The surface this binder covers is a mostly helical face of a bacterial VapC family toxin, from a type II toxin-antitoxin system. It combines a hydrophobic patch, a charged helix and loops with exposed backbone.

Target: MSLLLDTHAFAWFFLGTGLPRSVRELIEDYEAEIFVSAISAYEIALKYRLGLWPDAGPLVAEFDILTEQAHFQTLDVCAHHAIRAGLLATVHRDPFDRIIVAQAGAERLRIVSKDRQLGALGAEVVWV

Starting binder, a 63-residue minibinder: MSESERIERVREAFERFLEAFRKAKSSEEKKEAFERFRDVREENGGAGLELFREAISILRSHR

Here is the predicted structure of the unmutated complex.
């Protein structure tokens, strides 16, 4: 199973809070291919800098080693991901969510997210 | 409880994880060993991120 973590699912996995057991088990399964977007690194760093996510400091400091050690794959944001995100035909304004949904569509991934509204952007959302 | 006390409890659980993982004879036993460590970490507020990234590396490695 190939899964793209949204920013909060990625963060909660490492911070050790906020994930249901069933979601943690999906991510922990070594047979799962787990992806995280480079846009999530930007979102984490931005919200940390703005004081909106003070607990995220270790994730900013260690993003690369956390992803490498967990055997996650980082997805770069290509121009076609960005164009696809800009063209999504909904009122949803969060550019991070739009990029993540666009990447999932382009790369044929399911998204691990608590936010059911990503389905309105066309994503297949997993959250047991 | 202090942060250092929480980290020490997580470190003790990590050592138990390493022993149980080494002795495990099935993928199910390996997952159970990891789950016990993870549960202790969550009970201790997510302390010991360095130990967690080591444990997940072991769990998700191809062996």
């Amino acid at each position: 199973m190939s899964l793209l973590l949204d920013t909060h699912a990625f963060a909660w996995f490492f911070l050790g809070t906020g994930l249901p057991r069933s979601v943690r088990e999906l991510i922990e399964d070594y047979e799962a291919e787990i992806f995280v977007s480079a846009i999530s690194a930007y979102e984490i760093a931005l919200k940390y800098r703005l004081g909106l996510w003070p607990d995220a400091g270790p994730l900013v400091a260690e993003f690369d080693i956390l992803t490498e050690q967990a055997h996650f794959q980082t997805l770069d944001v290509c121009a076609h991901h960005a164009i696809r995100a800009g063209l999504l035909a909904t009122v949803h304004r969060d550019p991070f969510d739009r990029i993540i949904v666009a990447q999932a569509g382009a790369e044929r991934l399911r998204i691990v997210s608590k936010d059911r509204q990503l389905g309105a952007l066309g994503a297949e959302v997993v959250w047991v | 409880m202090s942060e250092s006390e929480r980290i020490e409890r997580v470190r003790e659980a990590f050592e138990r994880f390493l022993e149980a993982f080494r002795k495990a004879k099935s993928s199910e036993e390996k997952k159970e060993a990891f789950e016990r460590f993870r549960d202790v970490r969550e009970e201790n507020g997510g302390a010991g991120l360095e130990l967690f990234r080591e444990a997940i590396s072991i769990l998700r490695s191809h062996r």

All structures and binding outcomes here are computed, not measured. Mutations are always in the binder, and each variant is compared with the parent sequence, the best design up to that point.

Does R60->Y undermine what the parent sequence already does well?

Prediction: Yes, severely. The arginine, in the binder's third helix, hydrogen-bonds to the backbone of target I27, D29, A32, A70 and H71. Tyrosine still lies against target Y30 and H71, but trades that network for a bond to the backbone of E28. Its lone hydroxyl probably cannot replace arginine's fan of hydrogen-bond donors.

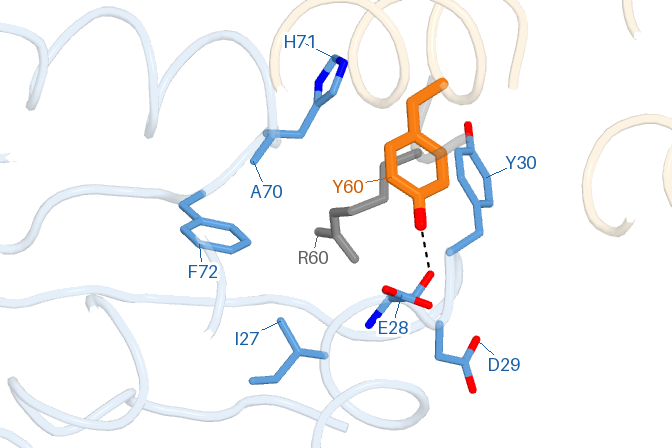
R60->Y near target I27, D29, A70 and H71, with the old side chain gray, the new one orange and target residues blue. Dashes in these pictures mark polar contacts in a single prediction; some don't hold up in repeat predictions, and the text doesn't count them.

Is modelled binding impaired by R41->Y/E42->R?

Prediction: Yes, badly, and no reliable bound arrangement emerges. In the parent's second helix, R41 hydrogen-bonds to the backbone of target F14, while E42 forms a salt bridge with target R24. Arginine facing R24 could be repulsive, though the mutations' effects cannot be separated.

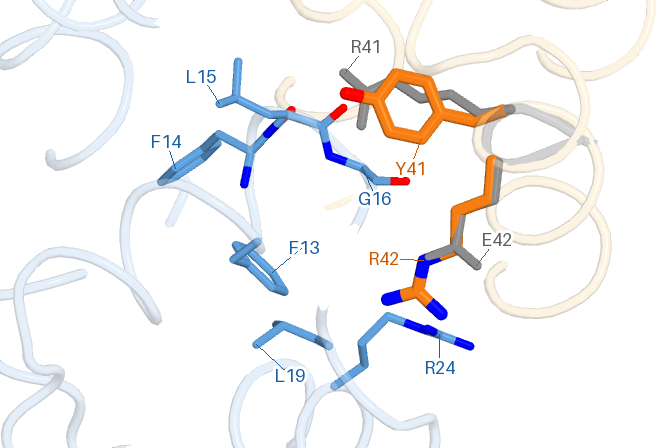
R41->Y/E42->R overlaid on the parent's pose, near target F14, G16 and R24.

Can R38->K/R60->A be regarded as beneficial?

Prediction: No, it is highly detrimental, leaving the binder's placement uncertain. Lysine keeps the charge that R38 uses to pair with target E28, but alanine has none of R60's side-chain donors. That loss is the likelier cause, though both changed together.

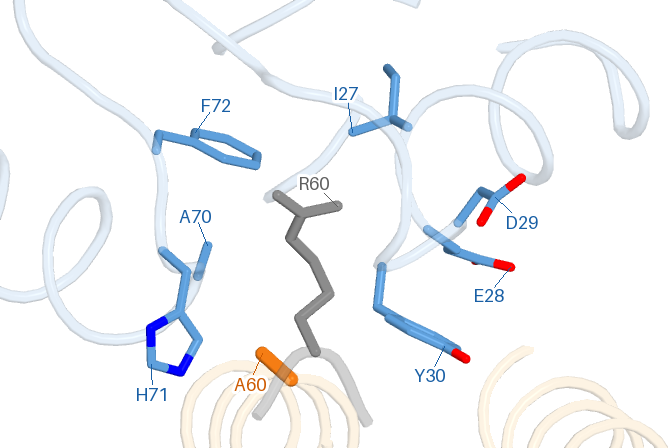
R60->A overlaid on the parent's pose, near target I27, D29, A70 and H71.

What's the call on R41->W: keep, cut or indifferent?

Prediction: Keep; binding improves. Arginine's hydrogen bond to the backbone of target F14 gives way to an indole ring resting across target F14, L15 and G16. Broad nonpolar cover seems to suit this edge of the hydrophobic patch. W41 joins the parent sequence.

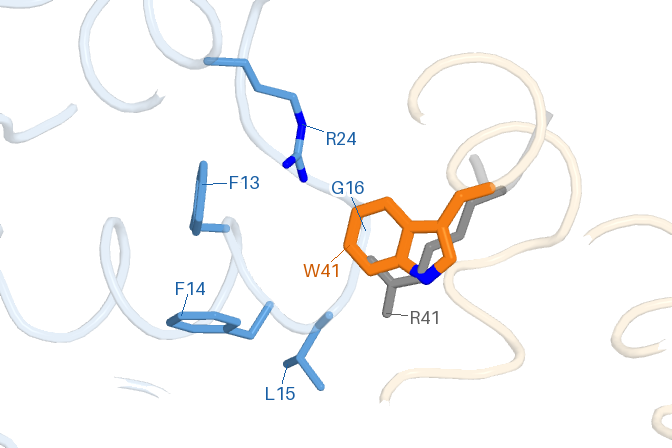
R41->W beside target F14, L15 and G16.

Does W41->Y undermine the parent's hold on the target?

Prediction: Yes, it weakens it. Tyrosine restores a hydrogen bond to the backbone of target F14 and still meets G16, but no longer packs against F14 or L15. The larger ring appears to be worth more than the hydrogen bond, and tryptophan stays.

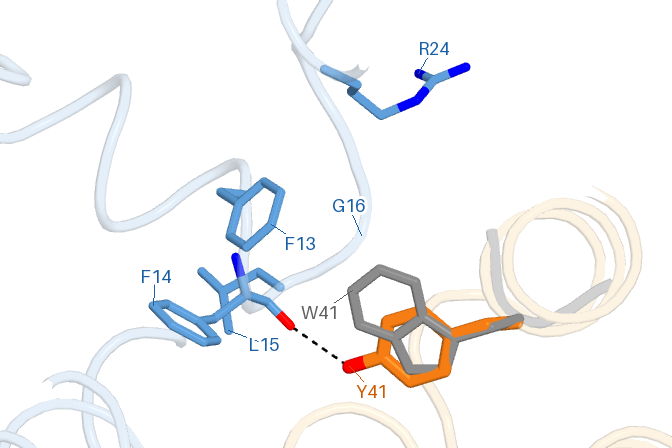
W41->Y beside target F14, L15 and G16.

Does G46->K/E54->P impair modelled binding?

Prediction: Yes, heavily, with no dependable docked structure. Both original residues only graze the target, G46 at L15 and G16, and E54 at Q69. The damage may lie in the binder's fold, since the variant removes a flexible loop glycine and puts a proline in the middle of the third helix.

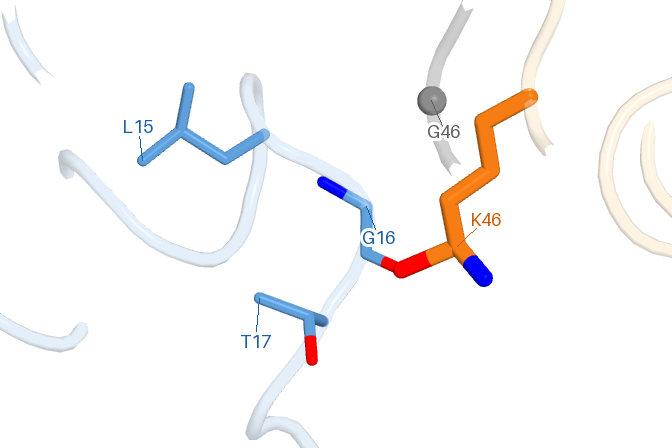
G46->K near target L15, G16 and T17.

Is F14->Y/S61->G beneficial for engaging the target?

Prediction: Yes, it helps. The binder's own position 14, in its first helix, makes no lasting target contact either way. Glycine gives up most of serine's contact with target H71, while the backbone of binder S57 gains a hydrogen bond to H71. The helix end may settle closer, but neither mutation can be credited alone. Both carry forward.

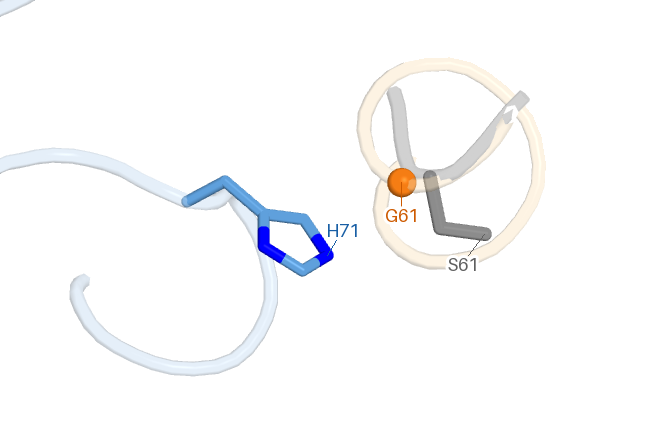
S61->G next to target H71.

Keep, cut or indifferent on F34->Y?

Prediction: Indifferent; binding is essentially flat. This second-helix ring lies against target E28 in both forms, and the new hydroxyl adds a hydrogen bond to it. That bond may merely replace one with water. The parent keeps F34.

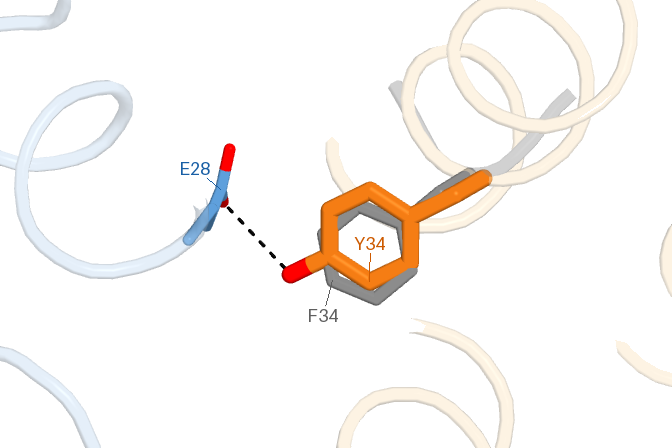
F34->Y against target E28.

Does D39->N/L49->K undermine what the parent does well?

Prediction: Yes, to a large degree. Asparagine loses D39's salt bridge to target R21. In the third helix, L49 nestles against target F14 and L66, whereas lysine only brushes F14 and L15. A charge is probably unwelcome on this hydrophobic patch, though either loss could contribute.

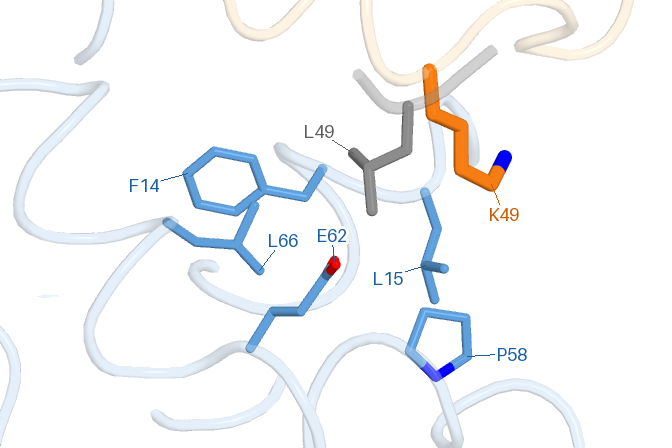
L49->K near target F14, L15 and L66.

Is modelled binding impaired by S27->P/L59->Y?

Prediction: Not at all; it's enhanced. Position 59 switches from leucine against target E28 to tyrosine against target Y30, and binder R38 gains a salt bridge with target E25. Proline drops serine's hydrogen bond to Y30 but sits at the start of the second helix, where it is usually comfortable. Aromatic packing or a steadier helix could explain the gain, and both mutations enter the parent sequence.

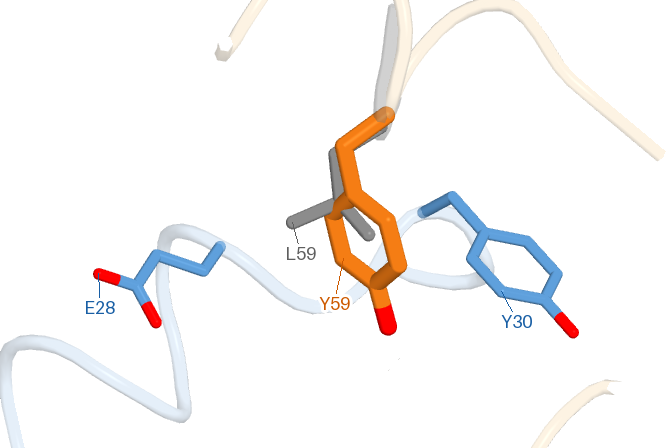
L59->Y near target E28 and Y30.

Can R60->E be counted as beneficial?

Prediction: No, it is very harmful, and the complex has no trustworthy arrangement. Glutamate cannot donate hydrogen bonds to the target backbone that arginine engages, and it brings negative charge near target E28 and D29. As with tyrosine and alanine, missing donors are a plausible explanation.

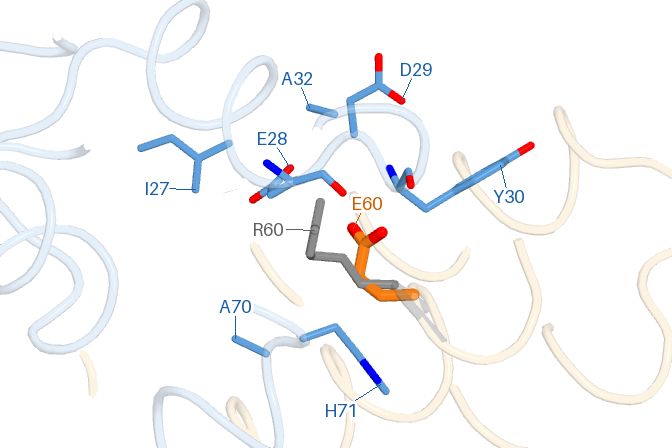
R60->E overlaid on the parent's pose, near target I27, E28, D29 and H71.

What's the verdict on E42->Q: keep, cut or indifferent?

Prediction: Indifferent; binding hardly moves. Glutamine gives up the salt bridge to target R24, but still packs against R24 and G16 and adds a hydrogen bond to G16's backbone. Reach and polarity may matter more here than negative charge. E42 remains.

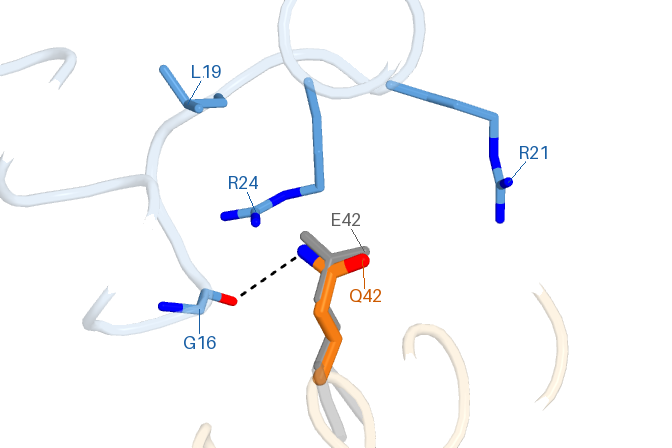
E42->Q near target G16 and R24.

Does F34->Y undermine the parent now that it carries P27 and Y59?

Prediction: No, it keeps pace. The hydroxyl again bonds to target E28. Nearby, binder R38 loses its salt bridge to target E25 while binder E42 gains one to target R21, with no evident net benefit. The parent is unchanged.

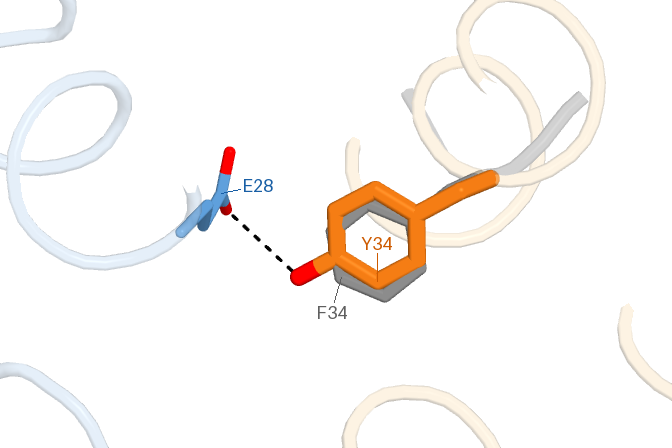
F34->Y beside target E28 in the updated parent.

Is modelled binding impaired by D39->N/F52->V?

Prediction: Yes, greatly. Asparagine holds target R21 by a hydrogen bond in place of a salt bridge. Third-helix F52 packs against target F13 and F14, but the smaller valine scarcely reaches F14. An underfilled hydrophobic patch is a likely cause, although D39->N appears here and in the L49->K variant and cannot be cleared.

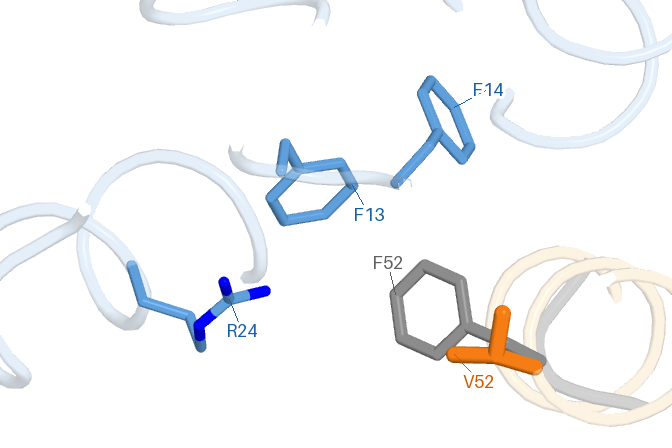
F52->V near target F13 and F14.

Is R38->E/E42->L beneficial for engagement?

Prediction: No, it is strongly detrimental, and no convincing complex forms. R38 pairs with target E25 and E28, which glutamate would be expected to repel. Leucine leaves target R24 without its polar partner at position 42. Since glutamine there is tolerated, losing E42's charge is unlikely to be the whole story.

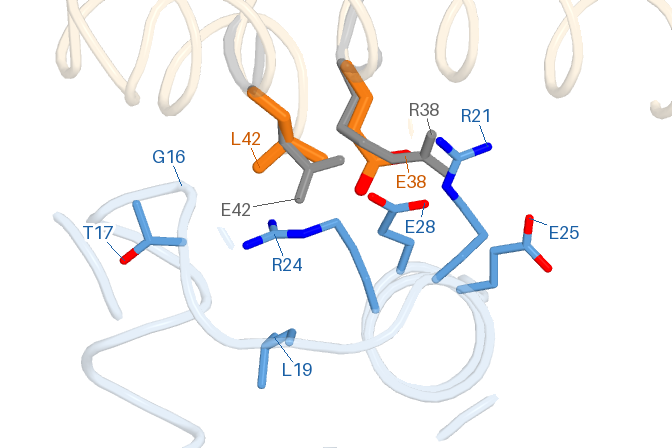
R38->E/E42->L overlaid on the parent's pose, near target R21, R24, E25 and E28.

Keep, cut or indifferent on E42->D/Y59->F?

Prediction: Cut; binding worsens sharply. The shorter aspartate retains the salt bridge to target R24 but stops packing against R24 and G16. Phenylalanine still meets target Y30. Lost reach at position 42 would fit the glutamine result, but these modest contact changes do not fully explain so large a drop.

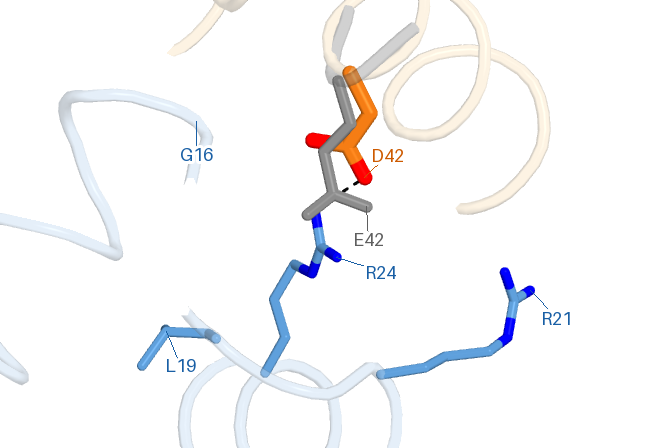
E42->D near target G16 and R24.

The best design overall carries F14->Y/S27->P/R41->W/L59->Y/S61->G. It is predicted to bind far better than the starting binder, with a confidently modelled interface.

Final binder: MSESERIERVREAYERFLEAFRKAKSPEEKKEAFERFRDVWEENGGAGLELFREAISIYRGHR

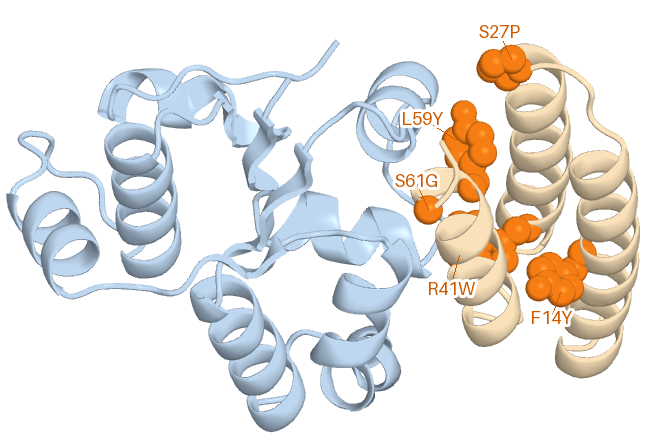
The final complex, with the target pale blue, the binder pale orange and side chains that differ from the start as orange spheres.

So what does this target want? The predictions favor arginine at binder position 60, donating hydrogen bonds to the backbone of the target's loops; every replacement tried fares much worse. They also favor bulky nonpolar cover around target F13, F14, L15 and L66. Tryptophan beats arginine and tyrosine at binder position 41, and paired mutations suggest keeping L49 and F52.

Along the target's charged helix, the favored arrangement has binder R38 facing E25 and E28, binder D39 facing R21, and a long polar side chain, glutamate or glutamine, at position 42 beside R24. Position 34 accepts phenylalanine or tyrosine. Y59 against target Y30 belongs to the best design, as do Y14, P27 and G61, though none is tested alone.

The predictions argue against removing R60's donors and, less directly, against reversing the charges at 38 or 42, charging or shrinking the hydrophobic contacts, and placing proline mid-helix. An extra hydrogen bond alone is no guarantee of better predicted binding.